Scientist: The site centres on a tyrosine in a strand near the N-terminus of the target, a bacterial anti-sigma factor antagonist.

The target sequence is: MEATYKINKNELTIKFIGQITGTEGAHFTEECEKILGLHYSKIFLDMSYVPSMNSSAIGDLIRLHKSLISEQRSLVISGIHENLNQAFFSIHLDKILNIHKLA

The starting nanobody, numbered sequentially along its chain, is: EVQLVESGGGLVQPGGSLRLSCAASGRTFSLYAMAWFRQAPGQEREFVAGISRSGGTTLYADSVRGRFTNSRDNSKNTLYLQMNSLRAEDTAVYYCAAFKASADVTVVSPELMEYWGQGTLVTVSS

Folding the sequences together gives this model.
Amino acid sequence: MEATYKINKNELTIKFIGQITGTEGAHFTEECEKILGLHYSKIFLDMSYVPSMNSSAIGDLIRLHKSLISEQRSLVISGIHENLNQAFFSIHLDKILNIHKLA
Amino acid sequence: EVQLVESGGGLVQPGGSLRLSCAASGRTFSLYAMAWFRQAPGQEREFVAGISRSGGTTLYADSVRGRFTNSRDNSKNTLYLQMNSLRAEDTAVYYCAAFKASADVTVVSPELMEYWGQGTLVTVSS
Repeated sequence: MEATYKINKNELTIKFIGQITGTEGAHFTEECEKILGLHYSKIFLDMSYVPSMNSSAIGDLIRLHKSLISEQRSLVISGIHENLNQAFFSIHLDKILNIHKLA
Repeated sequence: EVQLVESGGGLVQPGGSLRLSCAASGRTFSLYAMAWFRQAPGQEREFVAGISRSGGTTLYADSVRGRFTNSRDNSKNTLYLQMNSLRAEDTAVYYCAAFKASADVTVVSPELMEYWGQGTLVTVSS
């Protein structure tokens, strides 16, 4: 799993590349903690190149979303891989997370 | 804490080359994503090149892609910037910077960087 951090006008964007399973799940947990600690009010995650996530990583993503909301901050999934989107839809994450699907 | 010291700057003619080094001391260098930024007089610091903590991922600003090569040697705690085909617009103070990362992360925004070097001046003039 690779990640690129970028700031645009006080908005934090992180682009993830690769599956988030096995040991990459532990790295994702730490990235979520890093994102929360950076204190930007708007967080965009580009997951267009993330074909899969394990259940622990999905849980981390949900916790990040809820933690940001509690601090008056927001999380937007600005891009999502089709396979990941199907998995999220199947467990109703589309009703919880703000997901912007790219064509 | 990490201390960063840049070297290798100087005066060079257009089309010339320079190799910058950034020596790190203090905490473990291999825990940090590293980047080069530059600042011309009256300008804001701009991203030049980024490299992940392992060296497996590199990014370049469009203005330097194909001319500059960013690399690192974790056994020597050193970051390098090979600058080829230099142009007048490359004239600036060049800074190395560090961001602690748990994964292969690259950082392109100076606001995120945790440690900075003092800078090394590169002048490209005929």

How do they meet?

Colleague: Every structure here, and every gain, loss or tie, is a computed estimate rather than a measurement. The binder's CDR3 runs alongside that strand, with D104, T106 and V108 making backbone hydrogen bonds to target A3 and Y5. Binder F99, V105 and L112 surround the Y5 ring, while S102 and E114 reach target E31 and K34 on a helix. Each variant is compared with the baseline, the best design so far.

Scientist: Is the D104N and V108I variant predicted to be a poorer binder than the starting design?

Colleague: No, a better one, and it becomes the baseline. N104 keeps its backbone bond to target A3, adds a hydrogen bond to the M1 backbone and rests against E2. Removing a negative charge beside that glutamate may help, though the substitutions aren't separated. I108 leans on target T4 instead of K6, and binder S102 and A103 loosen their hold on the helix.

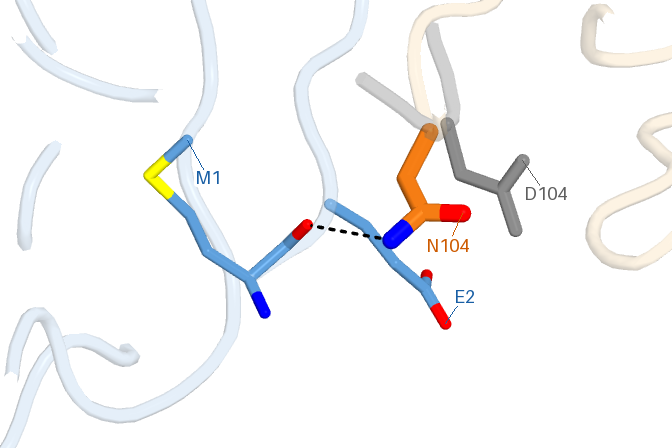
D104N beside target M1 and E2, with the old side chain gray, the new one orange and target residues blue. These views use one predicted model apiece and draw its polar contacts as dashes; the discussion ignores those that don't recur across predictions.

Scientist: With F99Y and L112I, would you expect a stronger or weaker binder?

Colleague: Much weaker, with no reliable placement on the target. F99 lies against target Y5, K34 and L38, and L112 fills a hydrophobic patch formed by Y5, I7, L12, L38 and Y40. An added hydroxyl or a shifted branch could spoil that fit.

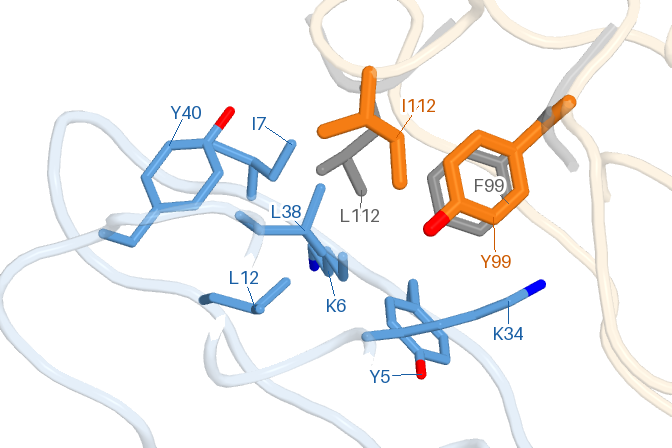
L112I and F99Y among target Y5, I7, L12, K34, L38 and Y40.

Scientist: For predicted binding, is L59T with S102G an upgrade or a downgrade?

Colleague: Neither; a sideways move, so the baseline stays. Position 59, in CDR2, only grazes target T4 either way. Glycine gives up serine's hydrogen bond to target E31 and most of its contact with E30, suggesting these matter little here.

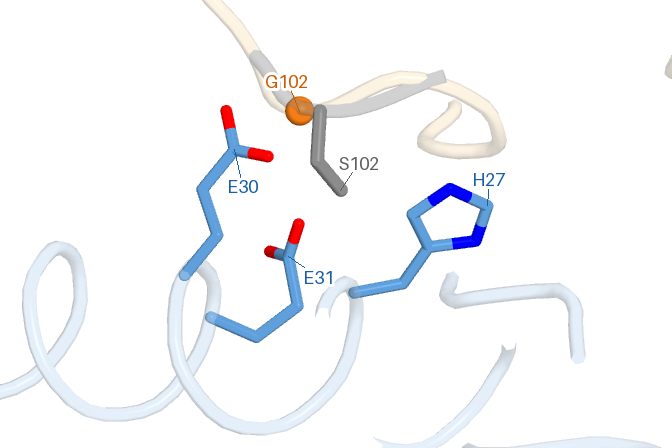
S102G near target H27, E30 and E31.

Scientist: Does E111D with L112I give a poorer predicted binder than the baseline?

Colleague: Yes, far poorer, and the pose is uncertain. E111 lies against target I7, which the shorter aspartate might not reach. Both variants containing L112I fare badly, casting suspicion on isoleucine in the hydrophobic patch without isolating it.

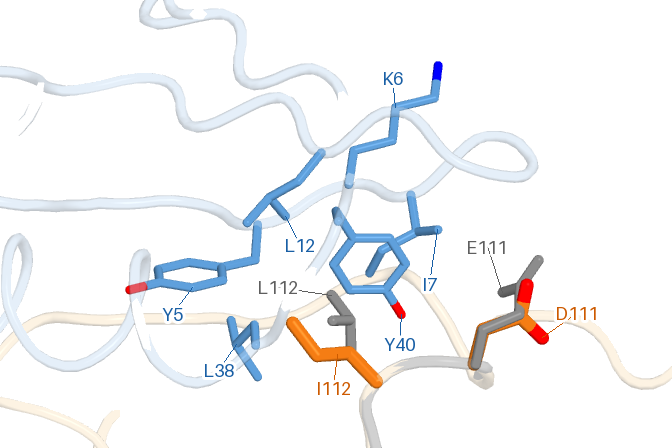
L112I and E111D with target Y5, I7, L12, L38 and Y40.

Scientist: Would V107I with S109G be expected to strengthen or weaken binding?

Colleague: Weaken it greatly; no convincing complex emerges. V107 only brushes target Y5, but S109 nestles against K6 and I7 and hydrogen-bonds to the I7 backbone. Glycine removes the hydroxyl and adds flexibility, which could release this end of the strand pairing.

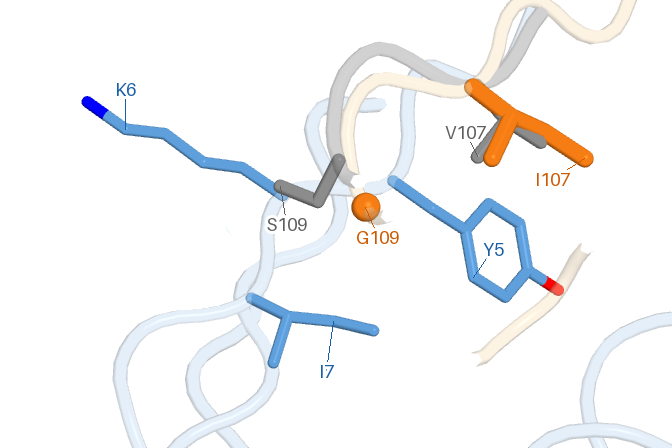
S109G and V107I beside target Y5, K6 and I7.

Scientist: Is I108P with S109L a predicted upgrade or downgrade?

Colleague: A large downgrade, without a dependable pose. Binder I108 pairs with the backbone of target Y5, and proline lacks the amide hydrogen that strand pairing uses. Leucine also replaces the small S109 hydroxyl with nonpolar bulk. Either could be responsible.

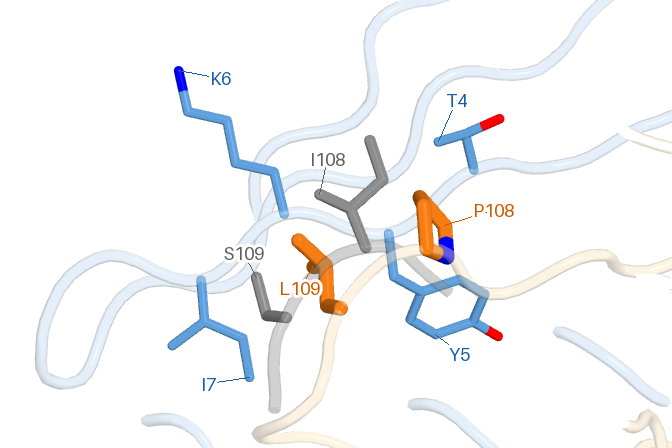
S109L and I108P along target T4, Y5, K6 and I7.

Scientist: Is the F99G and V107N variant modelled as a poorer binder?

Colleague: Yes, by a wide margin, and its position is unresolved. Glycine removes the ring that covers target Y5, K34 and L38, while asparagine puts a polar group near Y5. Lost hydrophobic burial is a plausible cause.

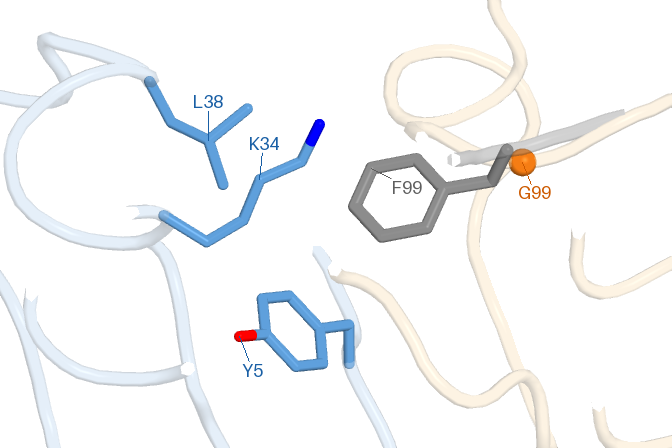
F99G laid onto the earlier design's pose, with target Y5, K34 and L38.

Scientist: With N104P and S109K, is the prediction stronger or weaker?

Colleague: Much weaker, with no trustworthy binding arrangement. Proline removes the amide side chain near target M1 and may distort the backbone pairing with A3. Lysine brings a long, positive side chain beside target K6, so both ends of the paired segment could suffer.

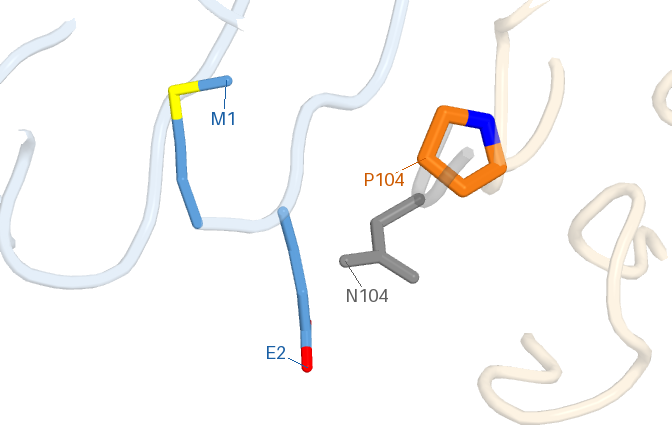
N104P laid onto the earlier design's pose, with target M1 and E2.

Scientist: Does F99H with V105T compute as an upgrade or a downgrade?

Colleague: A downgrade, despite new hydrogen bonds from H99 to target K34 and from T105 to E31. T105 still touches target Y5, but H99 loses Y5 and L38. Binder L112 also slips off target L12, and the E114 salt bridge to K34 disappears. The polar gains apparently don't repay those losses.

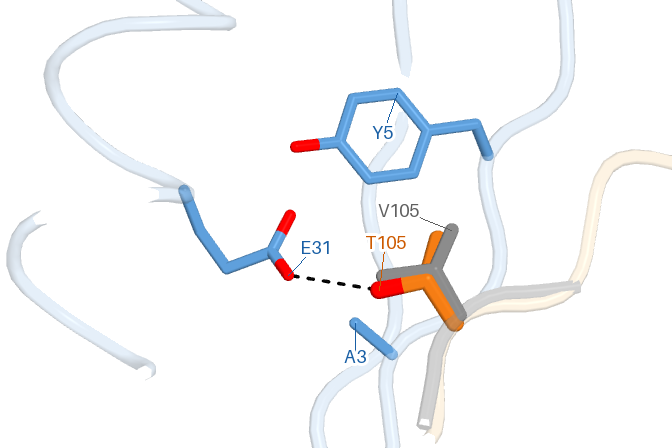
V105T near target A3, Y5 and E31.

Scientist: Is V105L with E114D predicted to bind more poorly?

Colleague: Yes, far more poorly, and the model can't settle on a pose. V105 sits against target Y5, where leucine may be too bulky. Aspartate keeps the charge of E114 but may be too short to reach target K34.

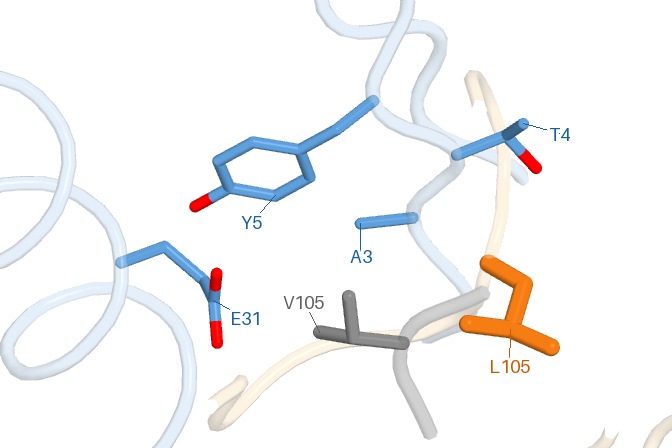
V105L laid onto the earlier design's pose, with target A3, T4, Y5 and E31.

Scientist: Would you expect T106I with I108V to bind more strongly or more weakly?

Colleague: Neither; comparably, and the baseline is unchanged. Position 106 loses its hydrogen bond to target T4, and 108 shifts its side-chain contact from T4 to K6. Both keep their backbone pairing, which these strand-favoring, beta-branched residues probably support similarly.

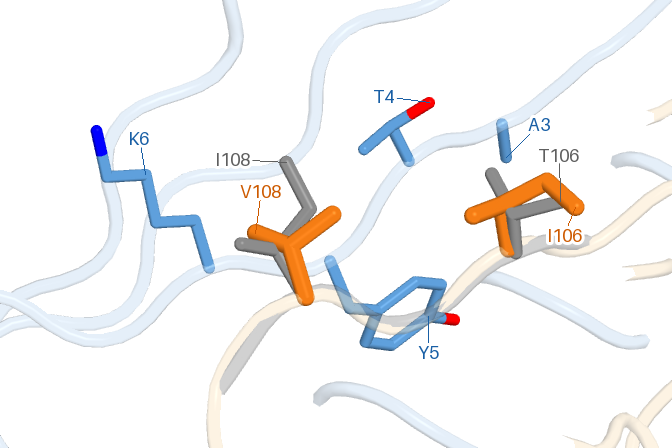
T106I and I108V along target A3, T4, Y5 and K6.

Scientist: Upgrade or downgrade in predicted binding for N104V with L112F?

Colleague: A steep downgrade, leaving the docking in doubt. Valine can't make the side-chain hydrogen bond of N104 to target M1, and phenylalanine may overfill the space between target Y5, I7 and L38. Being hydrophobic may not be enough at 112.

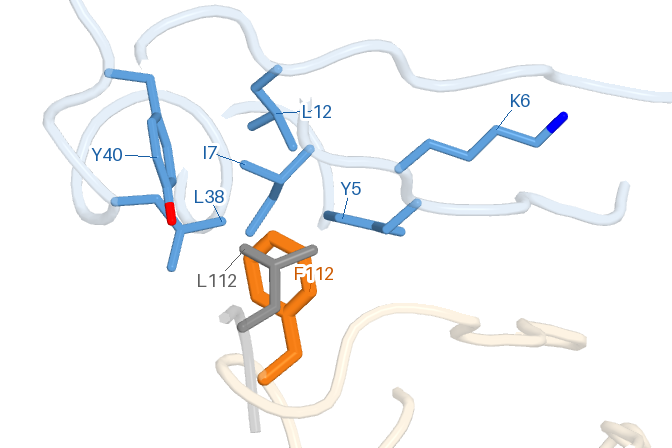
L112F among target Y5, I7, L12, L38 and Y40.

Scientist: Is the A103P and T106V variant a poorer binder in the predictions?

Colleague: No, a better one, and both substitutions enter the baseline. Proline rests against target H27, which alanine only skims. Binder S102 trades E30 for H27 and adds a backbone hydrogen bond to E31. V106 keeps the strand pairing but drops the bond to target T4, and N104 loses its bond to M1. Proline may stiffen the loop in a useful shape, though valine could contribute too.

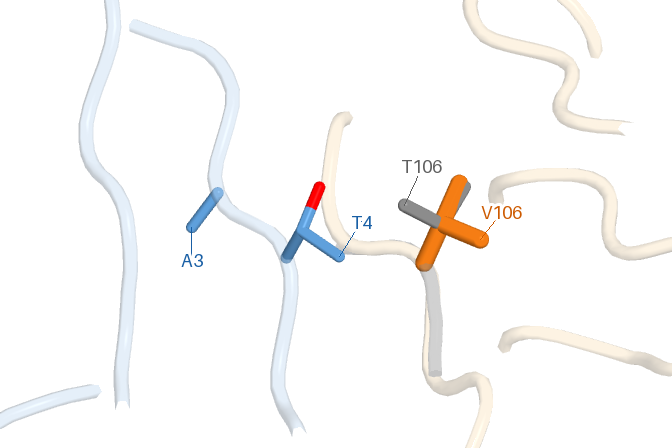
T106V beside target A3 and T4.

Scientist: With F99W and S109R, should we expect stronger or weaker binding?

Colleague: Far weaker, with no credible pose. Tryptophan may crowd the space F99 occupies by target Y5 and K34, and arginine replaces the compact serine at K6 and I7. Every replacement at either position so far accompanies a loss, though always with a second substitution.

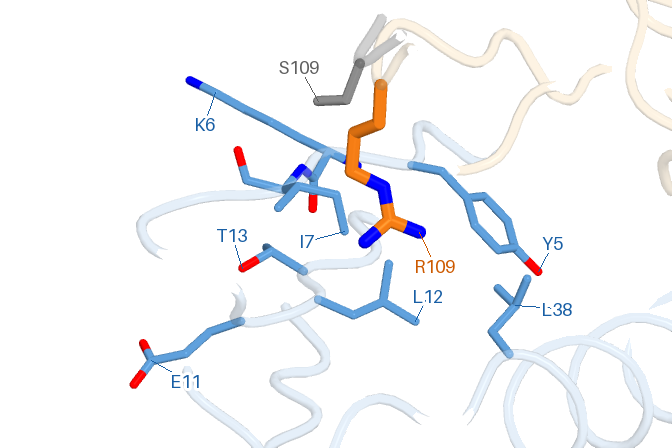
S109R laid onto the earlier design's pose, with target Y5, K6, I7, E11, L12, T13 and L38.

Scientist: Is P103A with N104S an upgrade or a downgrade for modelled binding?

Colleague: A large downgrade. Alanine hardly reaches target H27, and binder S102 loses H27 and its backbone bond to E31. S104 keeps asparagine's contacts with target E2 and A3. The visible damage is at the helix, though it may not explain so large a drop.

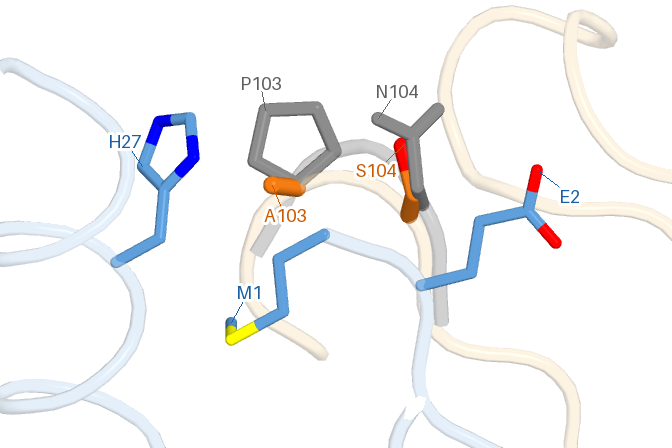
N104S and P103A with target M1, E2 and H27.

Scientist: Does R53G with I108V make a poorer predicted binder?

Colleague: No, a better one, and it takes over as the baseline. Position 53, in CDR2, has no consistent target contact with either residue. V108 pairs with target Y5 and touches K6, just as I108 does by now. The contacts don't explain the gain.

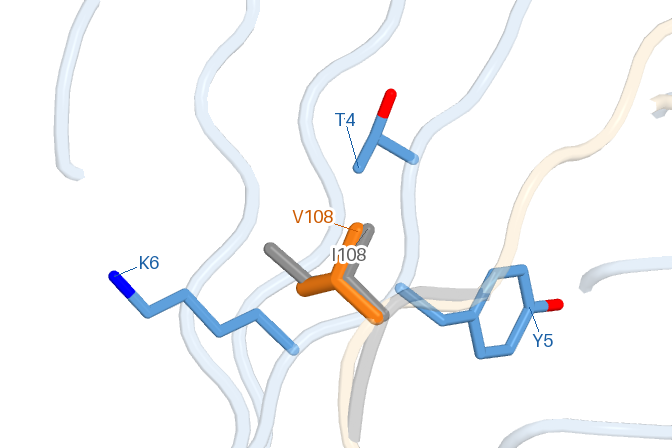
I108V beside target T4, Y5 and K6.

Scientist: Would S102K with P103D be stronger or weaker, as modelled?

Colleague: Much weaker. Lysine forms a salt bridge with target E30 but gives up serine's contacts with H27 and E31. Aspartate loses proline's contact with H27 and puts negative charge near an acidic helix face. The salt bridge seems poor compensation.

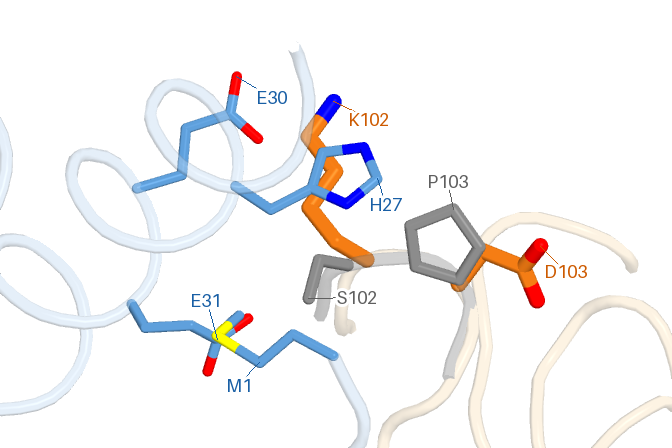
S102K and P103D with target M1, H27, E30 and E31.

Scientist: For predicted binding, is P103A with V106T an upgrade or a downgrade?

Colleague: A downgrade. Threonine regains the hydrogen bond to target T4, but alanine loses H27. Undoing the pair reverses the direction of the earlier gain, supporting the combination without dividing the credit.

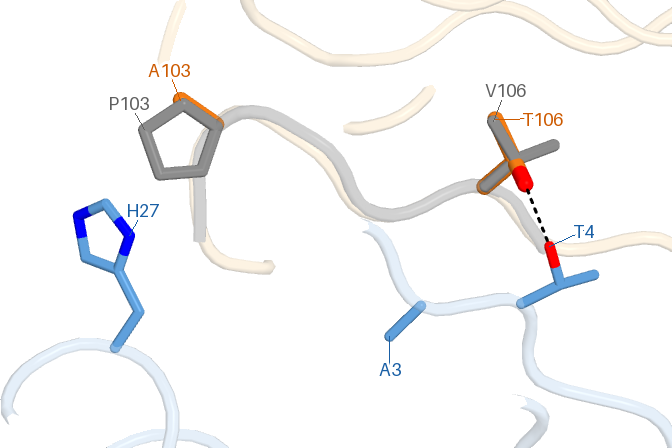
V106T and P103A with target A3, T4 and H27.

Scientist: Which design is best overall?

Colleague: The one carrying R53G, A103P, D104N and T106V, with position 108 back at valine. It is predicted to bind far better than the start, with a confidently modelled interface.

Its sequence is: EVQLVESGGGLVQPGGSLRLSCAASGRTFSLYAMAWFRQAPGQEREFVAGISGSGGTTLYADSVRGRFTNSRDNSKNTLYLQMNSLRAEDTAVYYCAAFKASPNVVVVSPELMEYWGQGTLVTVSS

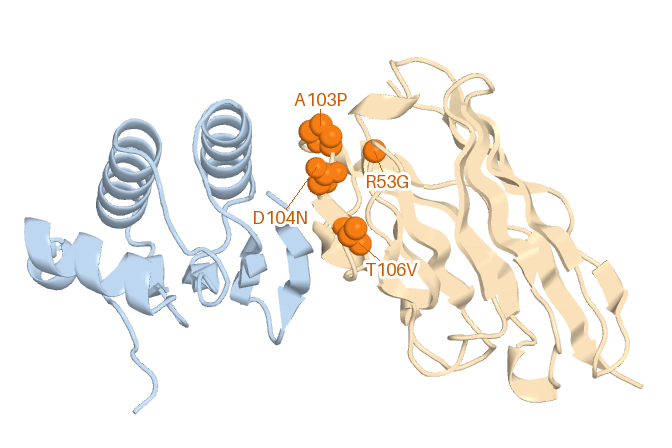
The whole final complex, with the target pale blue, the binder pale orange and side chains that differ from the start as orange spheres.

Scientist: So what does this target want from a binder?

Colleague: The predictions favor a CDR3 that pairs with the backbone of target A3 and Y5 through positions 104, 106 and 108, with asparagine at 104 and beta-branched residues at the other two. They favor closely fitted hydrophobic side chains around target Y5: phenylalanine at 99, valine at 105 and leucine at 112. Small, polar S109 suits the target's I7 backbone, P103 suits H27, and E114 supplies the reach and charge for K34.

Because substitutions come in pairs, these individual preferences are inferences. The predictions argue against proline within the paired strand, glycine or large residues at 109, reshaping the side chains around target Y5, and trading close packing for an extra hydrogen bond or salt bridge.